The target was a bacterial plasmid stabilization protein, possibly a single domain of it. Its binding site combined a β-strand near the N-terminus with two helices and the loop between them, presenting a hydrophobic patch bordered by charged side chains.

Target sequence: MYTIVVSHSAEKDLERLPNAILKRVVIAIDGLASEPRPSGCKKLKGEKEQLYRVRIGDYRIIYMIADKIQVVDIRRIRHRKEVYE

The binder was a nanobody of 118 residues, numbered here sequentially rather than by an antibody convention.

Starting sequence: QVQLQESGGGLVQAGGSLRLSCAASGTIGSPNFMGWYRQAPGKERELVAGINREGTPFYADSVKSRFTISRDNAKNTVYLQMNSLKPEDTAVYYCAAKYWRGIAETYWGQGTQVTVSS

Structure prediction before any mutation:
Amino acid sequence: MYTIVVSHSAEKDLERLPNAILKRVVIAIDGLASEPRPSGCKKLKGEKEQLYRVRIGDYRIIYMIADKIQVVDIRRIRHRKEVYE
Amino acid sequence: QVQLQESGGGLVQAGGSLRLSCAASGTIGSPNFMGWYRQAPGKERELVAGINREGTPFYADSVKSRFTISRDNAKNTVYLQMNSLKPEDTAVYYCAAKYWRGIAETYWGQGTQVTVSS
């Protein structure tokens, strides 16, 4: 089981979610503790961090995986328009 | 640490109503999310209803329009009003409180039995 860490930014993102997405996001975050690379996750190419995303409707959960210490760090939960660059 | 105290379960006829309560104590601050899960014999625990700190509720499709969740942030208490109960709602109902501040932690109640007879 991985430890889930929620960044300050992600905490605020969670509070703004519409109700249709909130349920699915809660379930998805809990699922990352047992399977940090679920079906449909995508590794984002970055120069400094190993970031992943999972799509939930028009939203994406952006997170980092640190396998050595078994941590999933939830960085952002953003609308797909907000994630672009 | 956080302790959750559930109340309000019991036996009821189909079509009846029950109101569940769950109070969180032993910590400072409101949970980011409070909700109710249920587990029937031989089935997996499922998320039934939840509400975030801002008061945005959500429901499983199987209980939508019949169940209403509310919370009192000053008391760190969540309520589940269950109307038009069906035998299929029979389960142990678990309150959960999630803190998403740094390390994410979920605290669980002991569970309260809800039995709906036909």
């Amino acid at each position: 089981m991985y430890t889930i860490v929620v960044s300050h930014s992600a905490e605020k993102d969670l509070e703004r979610l519409p109700n249709a997405i909130l349920k699915r996001v809660v379930i998805a975050i809990d699922g990352l503790a047992s399977e940090p690379r679920p079906s449909g996750c995508k590794k984002l190419k970055g120069e400094k961090e190993q970031l992943y995303r999972v799509r939930i409707g028009d939203y994406r959960i952006i997170y980092m995986i640190a396998d050595k210490i078994q941590v999933v760090d939830i960085r952002r939960i953003r609308h797909r328009k907000e994630v672009y660059e | 640490q956080v302790q959750l105290q559930e109340s309000g379960g019991g036996l009821v006829q189909a079509g009846g109503s029950l109101r569940l309560s769950c109070a969180a104590s032993g910590t400072i601050g409101s949970p980011n999310f409070m909700g109710w899960y249920r587990q029937a014999p031989g089935k997996e625990r499922e998320l039934v209803a939840g509400i975030n700190r801002e008061g945005t509720p959500f429901y499983a499709d199987s209980v939508k329009s019949r169940f209403t969740i509310s919370r009192d942030n000053a008391k760190n208490t969540v309520y589940l009003q269950m109307n038009s109960l069906k035998p299929e709602d029979t389960a142990v109902y678990y309150c959960a409180a999630k803190y998403w501040r740094g390390i994410a932690e979920t605290y669980w109640g002991q569970g309260t039995q809800v039995t709906v007879s036909s």

In the starting design, the binder's CDR3 paired with the target's strand at Ile4 and Val6 and reached Glu11 and Asp30. CDR1 touched the target's Glu11 and Val26, while CDR2 lay along its Glu15, Asn19, Leu22 and Lys23. Each mutant was compared with the parent, meaning the best design up to that point. All structures and binding effects described here are computed estimates, and only experiments could confirm them.

## Mutant 1: I103S

Bearing the I103S substitution, the binder was predicted to bind the target less strongly. Ile103 in CDR3 had packed against the target's Thr3, between two binder residues that formed backbone hydrogen bonds with the strand. Serine is smaller and less inclined to adopt a strand conformation, so it may have supported that pairing poorly. The mutant could not be placed reliably on the target, and the parent was kept.

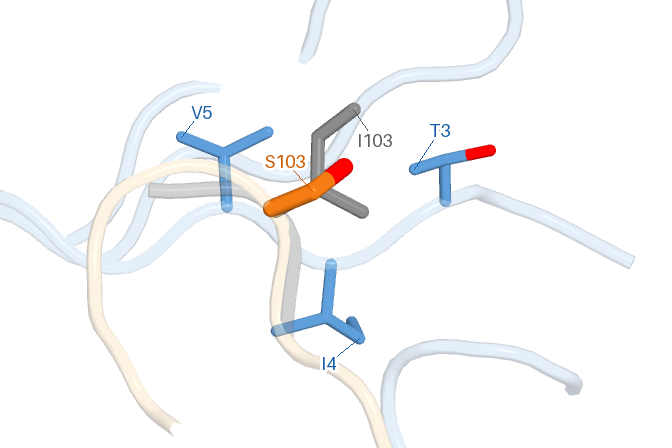
I103S beside the target's Thr3, Ile4 and Val5, with the old side chain in gray, the new one in orange and target residues in blue. Dashes in these pictures mark polar contacts in a single prediction; the text counts only contacts that most of the models share.

## Mutant 2: F58Y

Relative to the parent, F58Y made the predicted interaction with the target much weaker. Phe58 in CDR2 had rested on the target's Leu22 and Lys23. Tyrosine adds only a hydroxyl, but that group needs room and a hydrogen-bonding partner, either of which may have been lacking. No dependable model of the complex emerged to test this idea, and phenylalanine stayed.

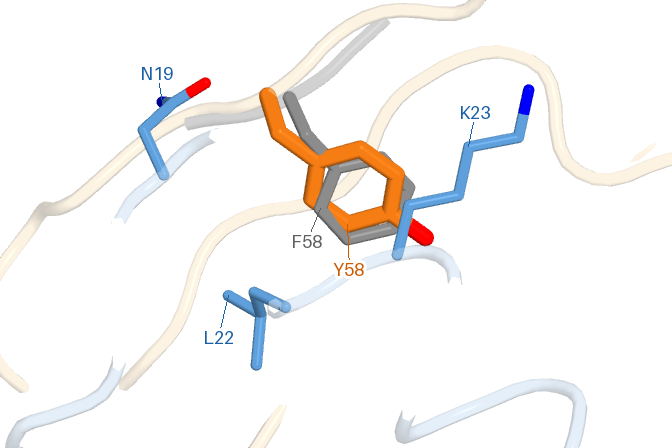
F58Y with the target's Asn19, Leu22 and Lys23.

## Mutant 3: E54R

Following E54R, the complex showed greatly improved binding in the predictions. Glu54 in CDR2 had pressed against the target's Glu15, bringing two negative charges together. Arginine kept the packing, removed the repulsion and donated a hydrogen bond to the backbone of Glu15.

Elsewhere, the binder's Phe33 gained contact with the target's Leu14 and Leu22, and Phe58 reached Val26, although Ile103 left Thr3. Relief of the charge conflict plausibly let the binder settle closer to the helices. This mutant became the parent.

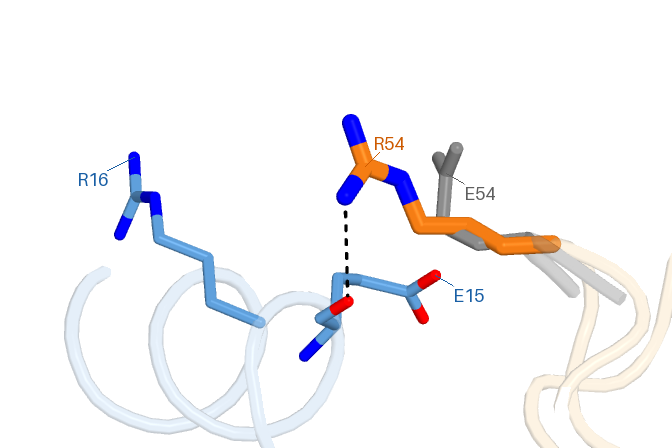
E54R with the target's Glu15 and Arg16.

## Mutant 4: W100Y

With W100Y, the binder was expected to bind with essentially unchanged strength. Trp100 in CDR3 had packed against the target's Val6, Leu14, Val26, Ile29 and Asp30. Tyrosine covered the same residues and added a hydrogen bond to Asp30. The binder's Asn32 and Arg101 gained contacts with the target's glutamates, but Leu47 lost Ile27 and Phe58 lost Val26. Gains and losses apparently balanced, and the parent was retained.

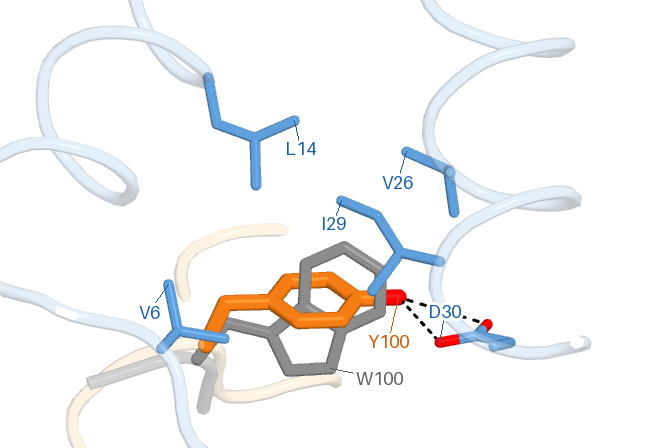
W100Y among the target's Val6, Leu14, Val26, Ile29 and Asp30.

## Mutant 5: R53N

Compared with the parent, R53N left the modelled interaction neither stronger nor weaker. Arg53 in CDR2 had formed salt bridges with the target's Glu11 and Glu15, whereas asparagine packed against Glu15 and hydrogen-bonded to it. The binder's Phe33 and Arg54 lost some contacts, and Ile103 regained the target's Thr3. A neutral polar side chain seemed sufficient here, perhaps because water competes well with surface salt bridges. The substitution was not carried forward.

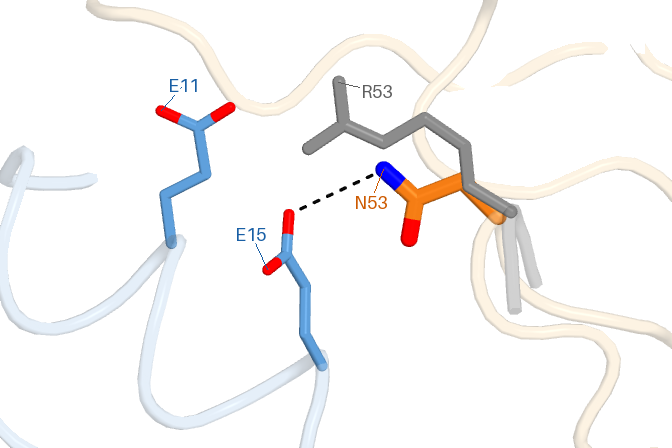
R53N with the target's Glu11 and Glu15.

## Mutant 6: F33Q

After F33Q, the complex showed severely impaired binding in the calculations. Phe33 in CDR1 had packed on the target's Leu14, Leu22 and Val26, but glutamine only grazed the last two. The binder's Trp100 also drew away from the target's Ile29 and Asp30. A polar amide probably suited this hydrophobic patch poorly, since it would give up water without finding a replacement partner. The parent stood.

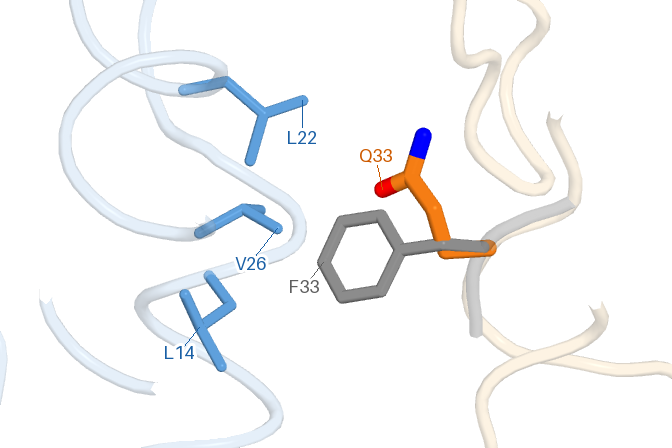
F33Q facing the target's Leu14, Leu22 and Val26.

## Mutant 7: N52G

Carrying N52G, the binder was predicted to hold the target less tightly. Asn52 in CDR2 had packed against the target's Leu22, while glycine made no lasting contact. The binder's Thr56 also lost Leu22, and Phe33 lost both Leu14 and Leu22, although Ile103 returned to Thr3. Removing the side chain may have loosened the loop and the packing around it. Asparagine was kept.

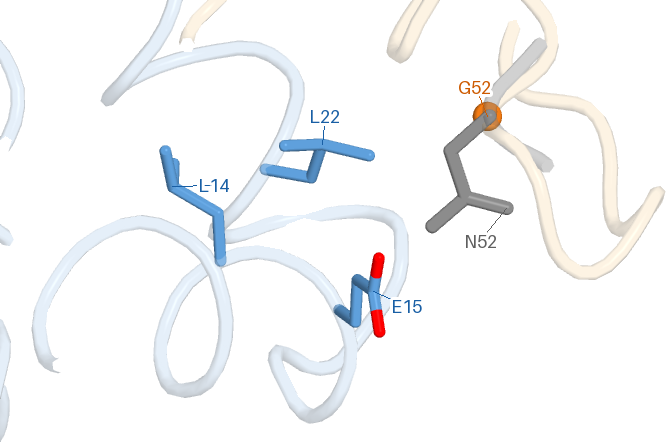
N52G with the target's Leu14, Glu15 and Leu22.

## Mutant 8: N52P

Relative to the parent, N52P made the computed interaction far weaker. Like asparagine, proline touched the target's Leu22, and the binder's Thr56 gained hydrogen bonds to Asn19. However, the binder's Phe33 lost Leu14 and Leu22, and Arg54 lost its bond to the backbone of Glu15. Proline restricts the backbone and lacks an amide hydrogen, so it may have distorted CDR2. The mutant was set aside.

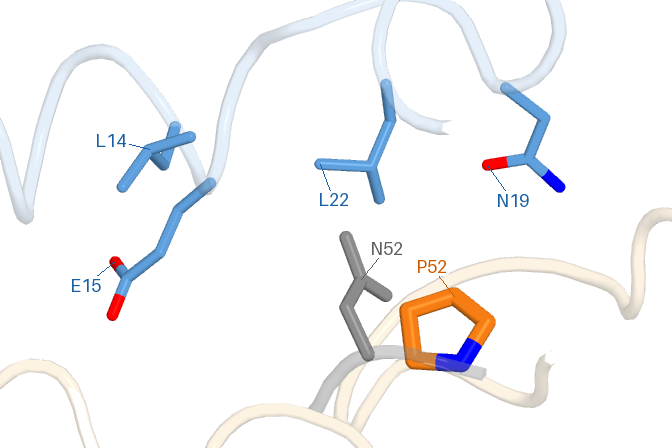
N52P with the target's Leu14, Glu15, Asn19 and Leu22.

## Mutant 9: N52R

Following N52R, the complex showed impaired predicted binding. Arginine preserved the packing on the target's Leu22 and added hydrogen bonds to Asn19 and to the backbone of Leu14, Glu15 and Leu17. The binder's Phe58 gained Asn19, but Phe33 lost Leu14 and Val26, and Leu47 lost Ile27.

The long side chain seemed to form its bonds at the expense of hydrophobic packing. Taken with glycine and proline, this suggested that the position needed asparagine's particular size and shape. The parent was unchanged.

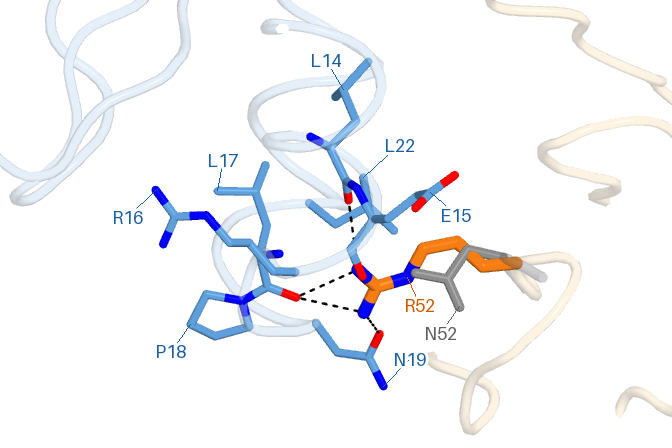
N52R beside the target's stretch from Leu14 to Asn19 and its Leu22.

## Mutant 10: R54K

Bearing R54K, the binder had about the same predicted affinity. Arg54 had packed on the target's Glu15 and bonded to its backbone, whereas lysine scarcely reached it. Since those contacts were dispensable, the earlier gain at this position probably came mainly from replacing the negative charge. Arginine remained in the parent.

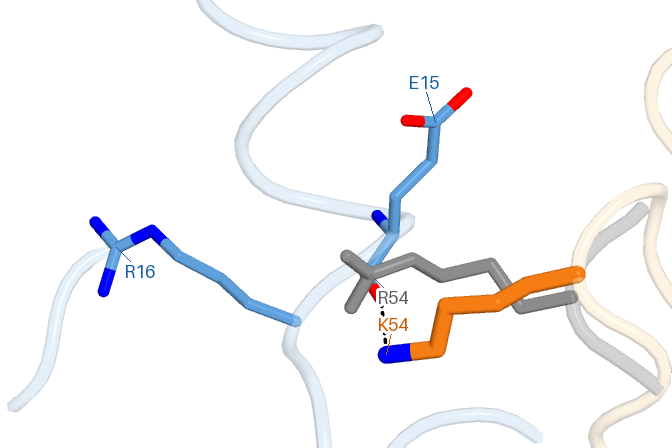
R54K with the target's Glu15 and Arg16.

## Mutant 11: K98H

Against the parent, K98H made the expected interaction much weaker. Lys98 in CDR3 had lain across the target's Val26 and formed a salt bridge with Asp30. Histidine is shorter and mostly uncharged at neutral pH, so it was unlikely to fill both roles. Its placement on the target was too uncertain to confirm this, and lysine was retained.

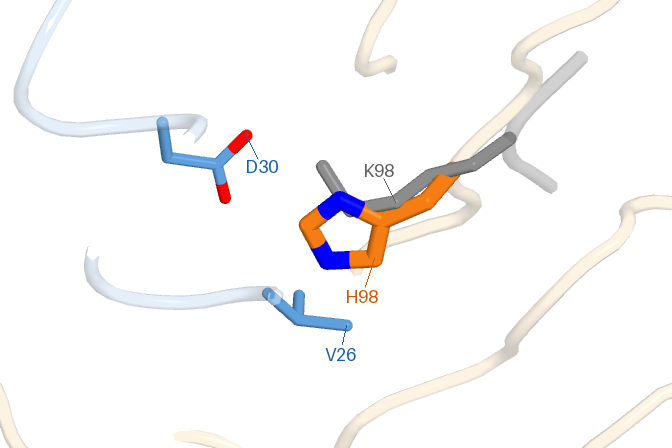
K98H with the target's Val26 and Asp30.

## Mutant 12: R101Y

After R101Y, the modelled complex showed sharply impaired binding. Arg101 in CDR3 had formed a salt bridge with the target's Glu11, and tyrosine merely packed against that residue. A new hydrogen bond from the binder's Tyr37 to the target's Asp30 did not compensate. This charge pair, next to the strand pairing, appeared to matter more than those made by the binder's Arg53. The mutant was dropped.

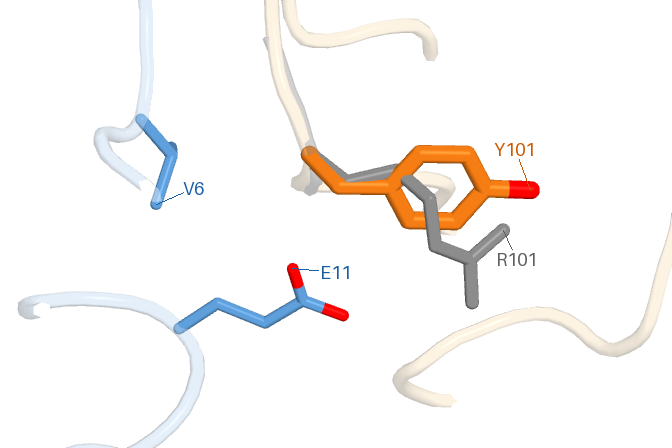
R101Y with the target's Val6 and Glu11.

## Mutant 13: F33I

With F33I, the binder was predicted to bind the target more strongly. Phe33 had touched the target's Leu14, Leu22 and Val26, while isoleucine packed only on Val26, so the contacts alone did not explain the gain. A compact, branched side chain may have fitted with less strain while remaining nonpolar, unlike glutamine. This mutant became the parent, now carrying F33I/E54R.

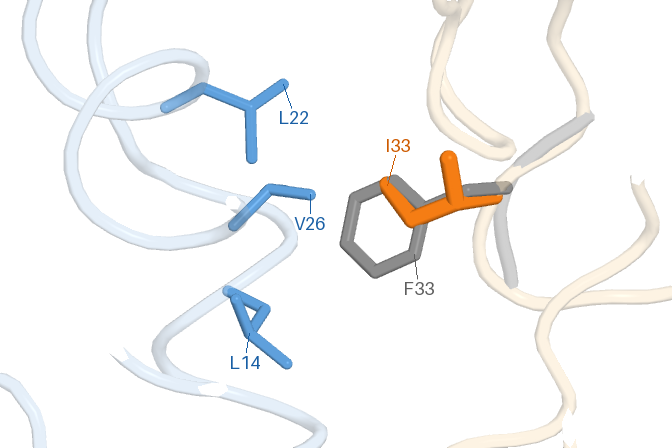
F33I facing the target's Leu14, Leu22 and Val26.

## Mutant 14: W100Y

Relative to this new parent, W100Y made the predicted interaction stronger. Trp100 had packed on the target's Val6, Leu14, Val26 and Ile29. Tyrosine gave up Val26 but reached Asp30 and hydrogen-bonded to it. The binder's Asn32 and Arg53 gained hydrogen bonds to the target's Glu15, and Leu47 moved from Ile27 to Lys23. Meanwhile, the binder's Phe58 lost Val26, and Asp61 lost a salt bridge with Lys23.

The same substitution had been neutral alongside the binder's Phe33, so its benefit appeared to depend on Ile33, perhaps because the two positions shared the hydrophobic patch. W100Y was carried forward.

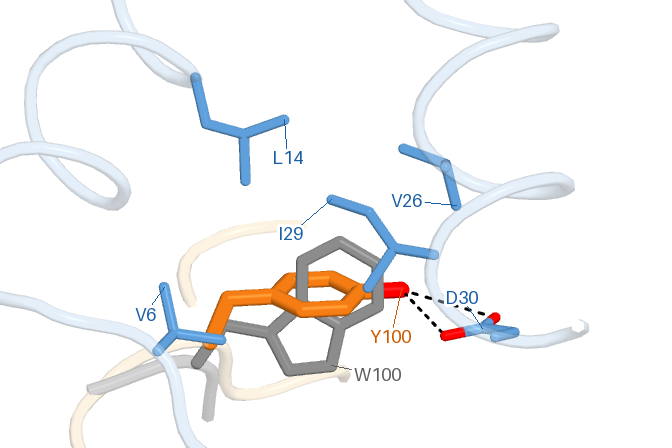
W100Y among the target's Val6, Leu14, Val26, Ile29 and Asp30.

## Mutant 15: Y59L

Following Y59L, the complex showed little change in computed binding. Tyr59 in CDR2 had hydrogen-bonded to the target's Lys23 through its backbone, while leucine made only a glancing contact. The binder's Phe58 regained the target's Val26, and Asp61 recovered its salt bridge with Lys23, which may have offset the loss. The parent was kept.

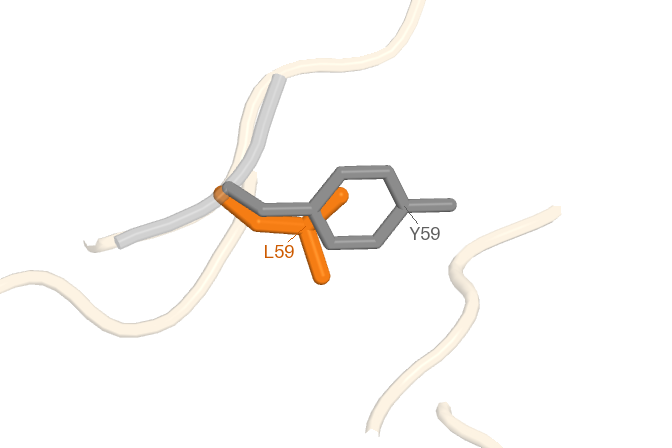
Y59L, with no target residue near enough to be drawn.

## Mutant 16: P57S

Carrying P57S, the binder was expected to bind about as strongly as before. Pro57 in CDR2 had made a backbone hydrogen bond to the target's Asn19, and serine made the same one. A main-chain contact can survive a change of side chain, which probably explained the tolerance. Proline stayed.

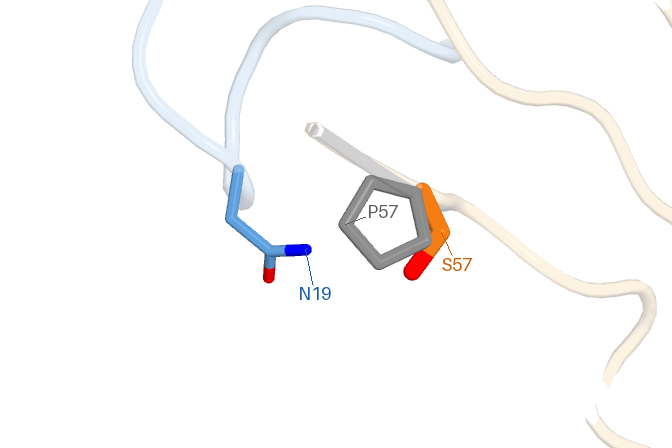
P57S with the target's Asn19.

## Mutant 17: Y59E

Compared with the parent, Y59E left the predicted interaction neither stronger nor weaker. Glutamate kept tyrosine's backbone hydrogen bond to the target's Lys23 but formed no salt bridge of its own. The binder's Asp61 paired with Lys23, and Leu47 regained Ile27, to no net effect. With aromatic, aliphatic and acidic residues all performing alike, this side chain seemed to contribute little. The substitution was not adopted.

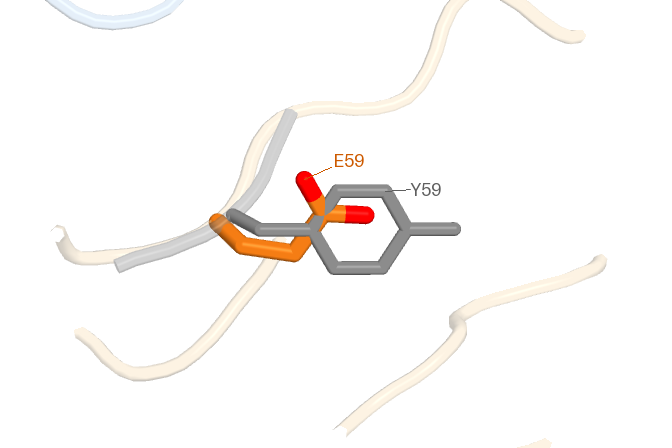
Y59E, with no target residue close enough to be shown.

## Mutant 18: R54Y

After R54Y, the complex showed essentially unchanged binding in the model. Tyrosine packed on the target's Glu15, as arginine had. The binder's Arg53 lost its contacts with Glu15, while Asp61 gained a salt bridge with Lys23. That an uncharged residue served equally well suggested that avoiding repulsion mattered more here than supplying a positive charge. The parent was retained.

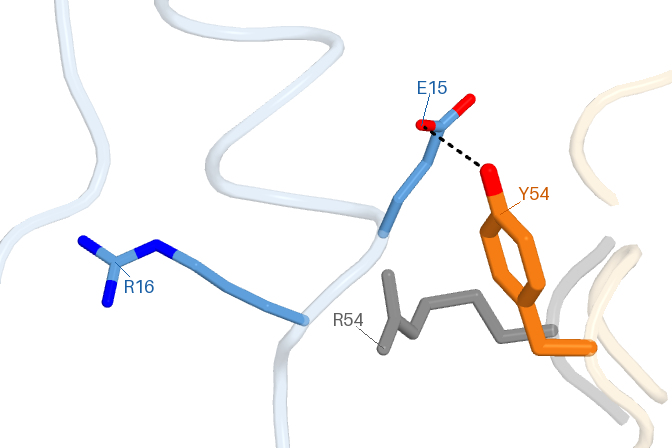
R54Y with the target's Glu15 and Arg16.

## What the predictions favored

The best design carried F33I/E54R/W100Y. It had a confidently modelled interface and was predicted to bind far more strongly than the starting nanobody.

Final sequence: QVQLQESGGGLVQAGGSLRLSCAASGTIGSPNIMGWYRQAPGKERELVAGINRRGTPFYADSVKSRFTISRDNAKNTVYLQMNSLKPEDTAVYYCAAKYYRGIAETYWGQGTQVTVSS

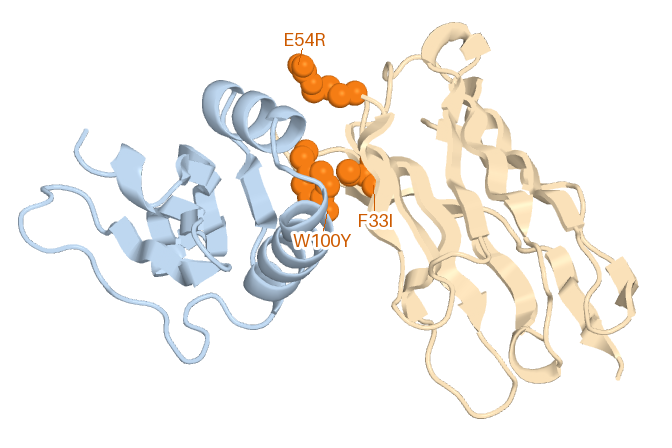
The whole final complex, with the target in pale blue, the binder in pale orange and the side chains that differ from the start as orange spheres.

On the target's hydrophobic patch, the predictions favored a compact nonpolar side chain at binder position 33, with isoleucine against Val26. Alongside it they favored tyrosine at 100, covering the target's Val6, Leu14 and Ile29 and bonding to Asp30. The binder's Phe58 against Leu22 and Lys23, Asn52 against Leu22, and Ile103 within the paired strand each outperformed the replacements tried.

Around the patch, the predictions favored positive side chains at binder positions 98 and 101, facing the target's Asp30 and Glu11. Position 54, beside the target's Glu15, accepted arginine, lysine or tyrosine, and positions 53, 57 and 59 tolerated the changes tested.

The features to avoid were a negative charge at binder position 54, a polar side chain at 33 or 103, an added hydroxyl at 58, and loss of the salt bridges at 98 or 101. Extra hydrogen bonds were not enough when they came with poorer hydrophobic packing, as at position 52.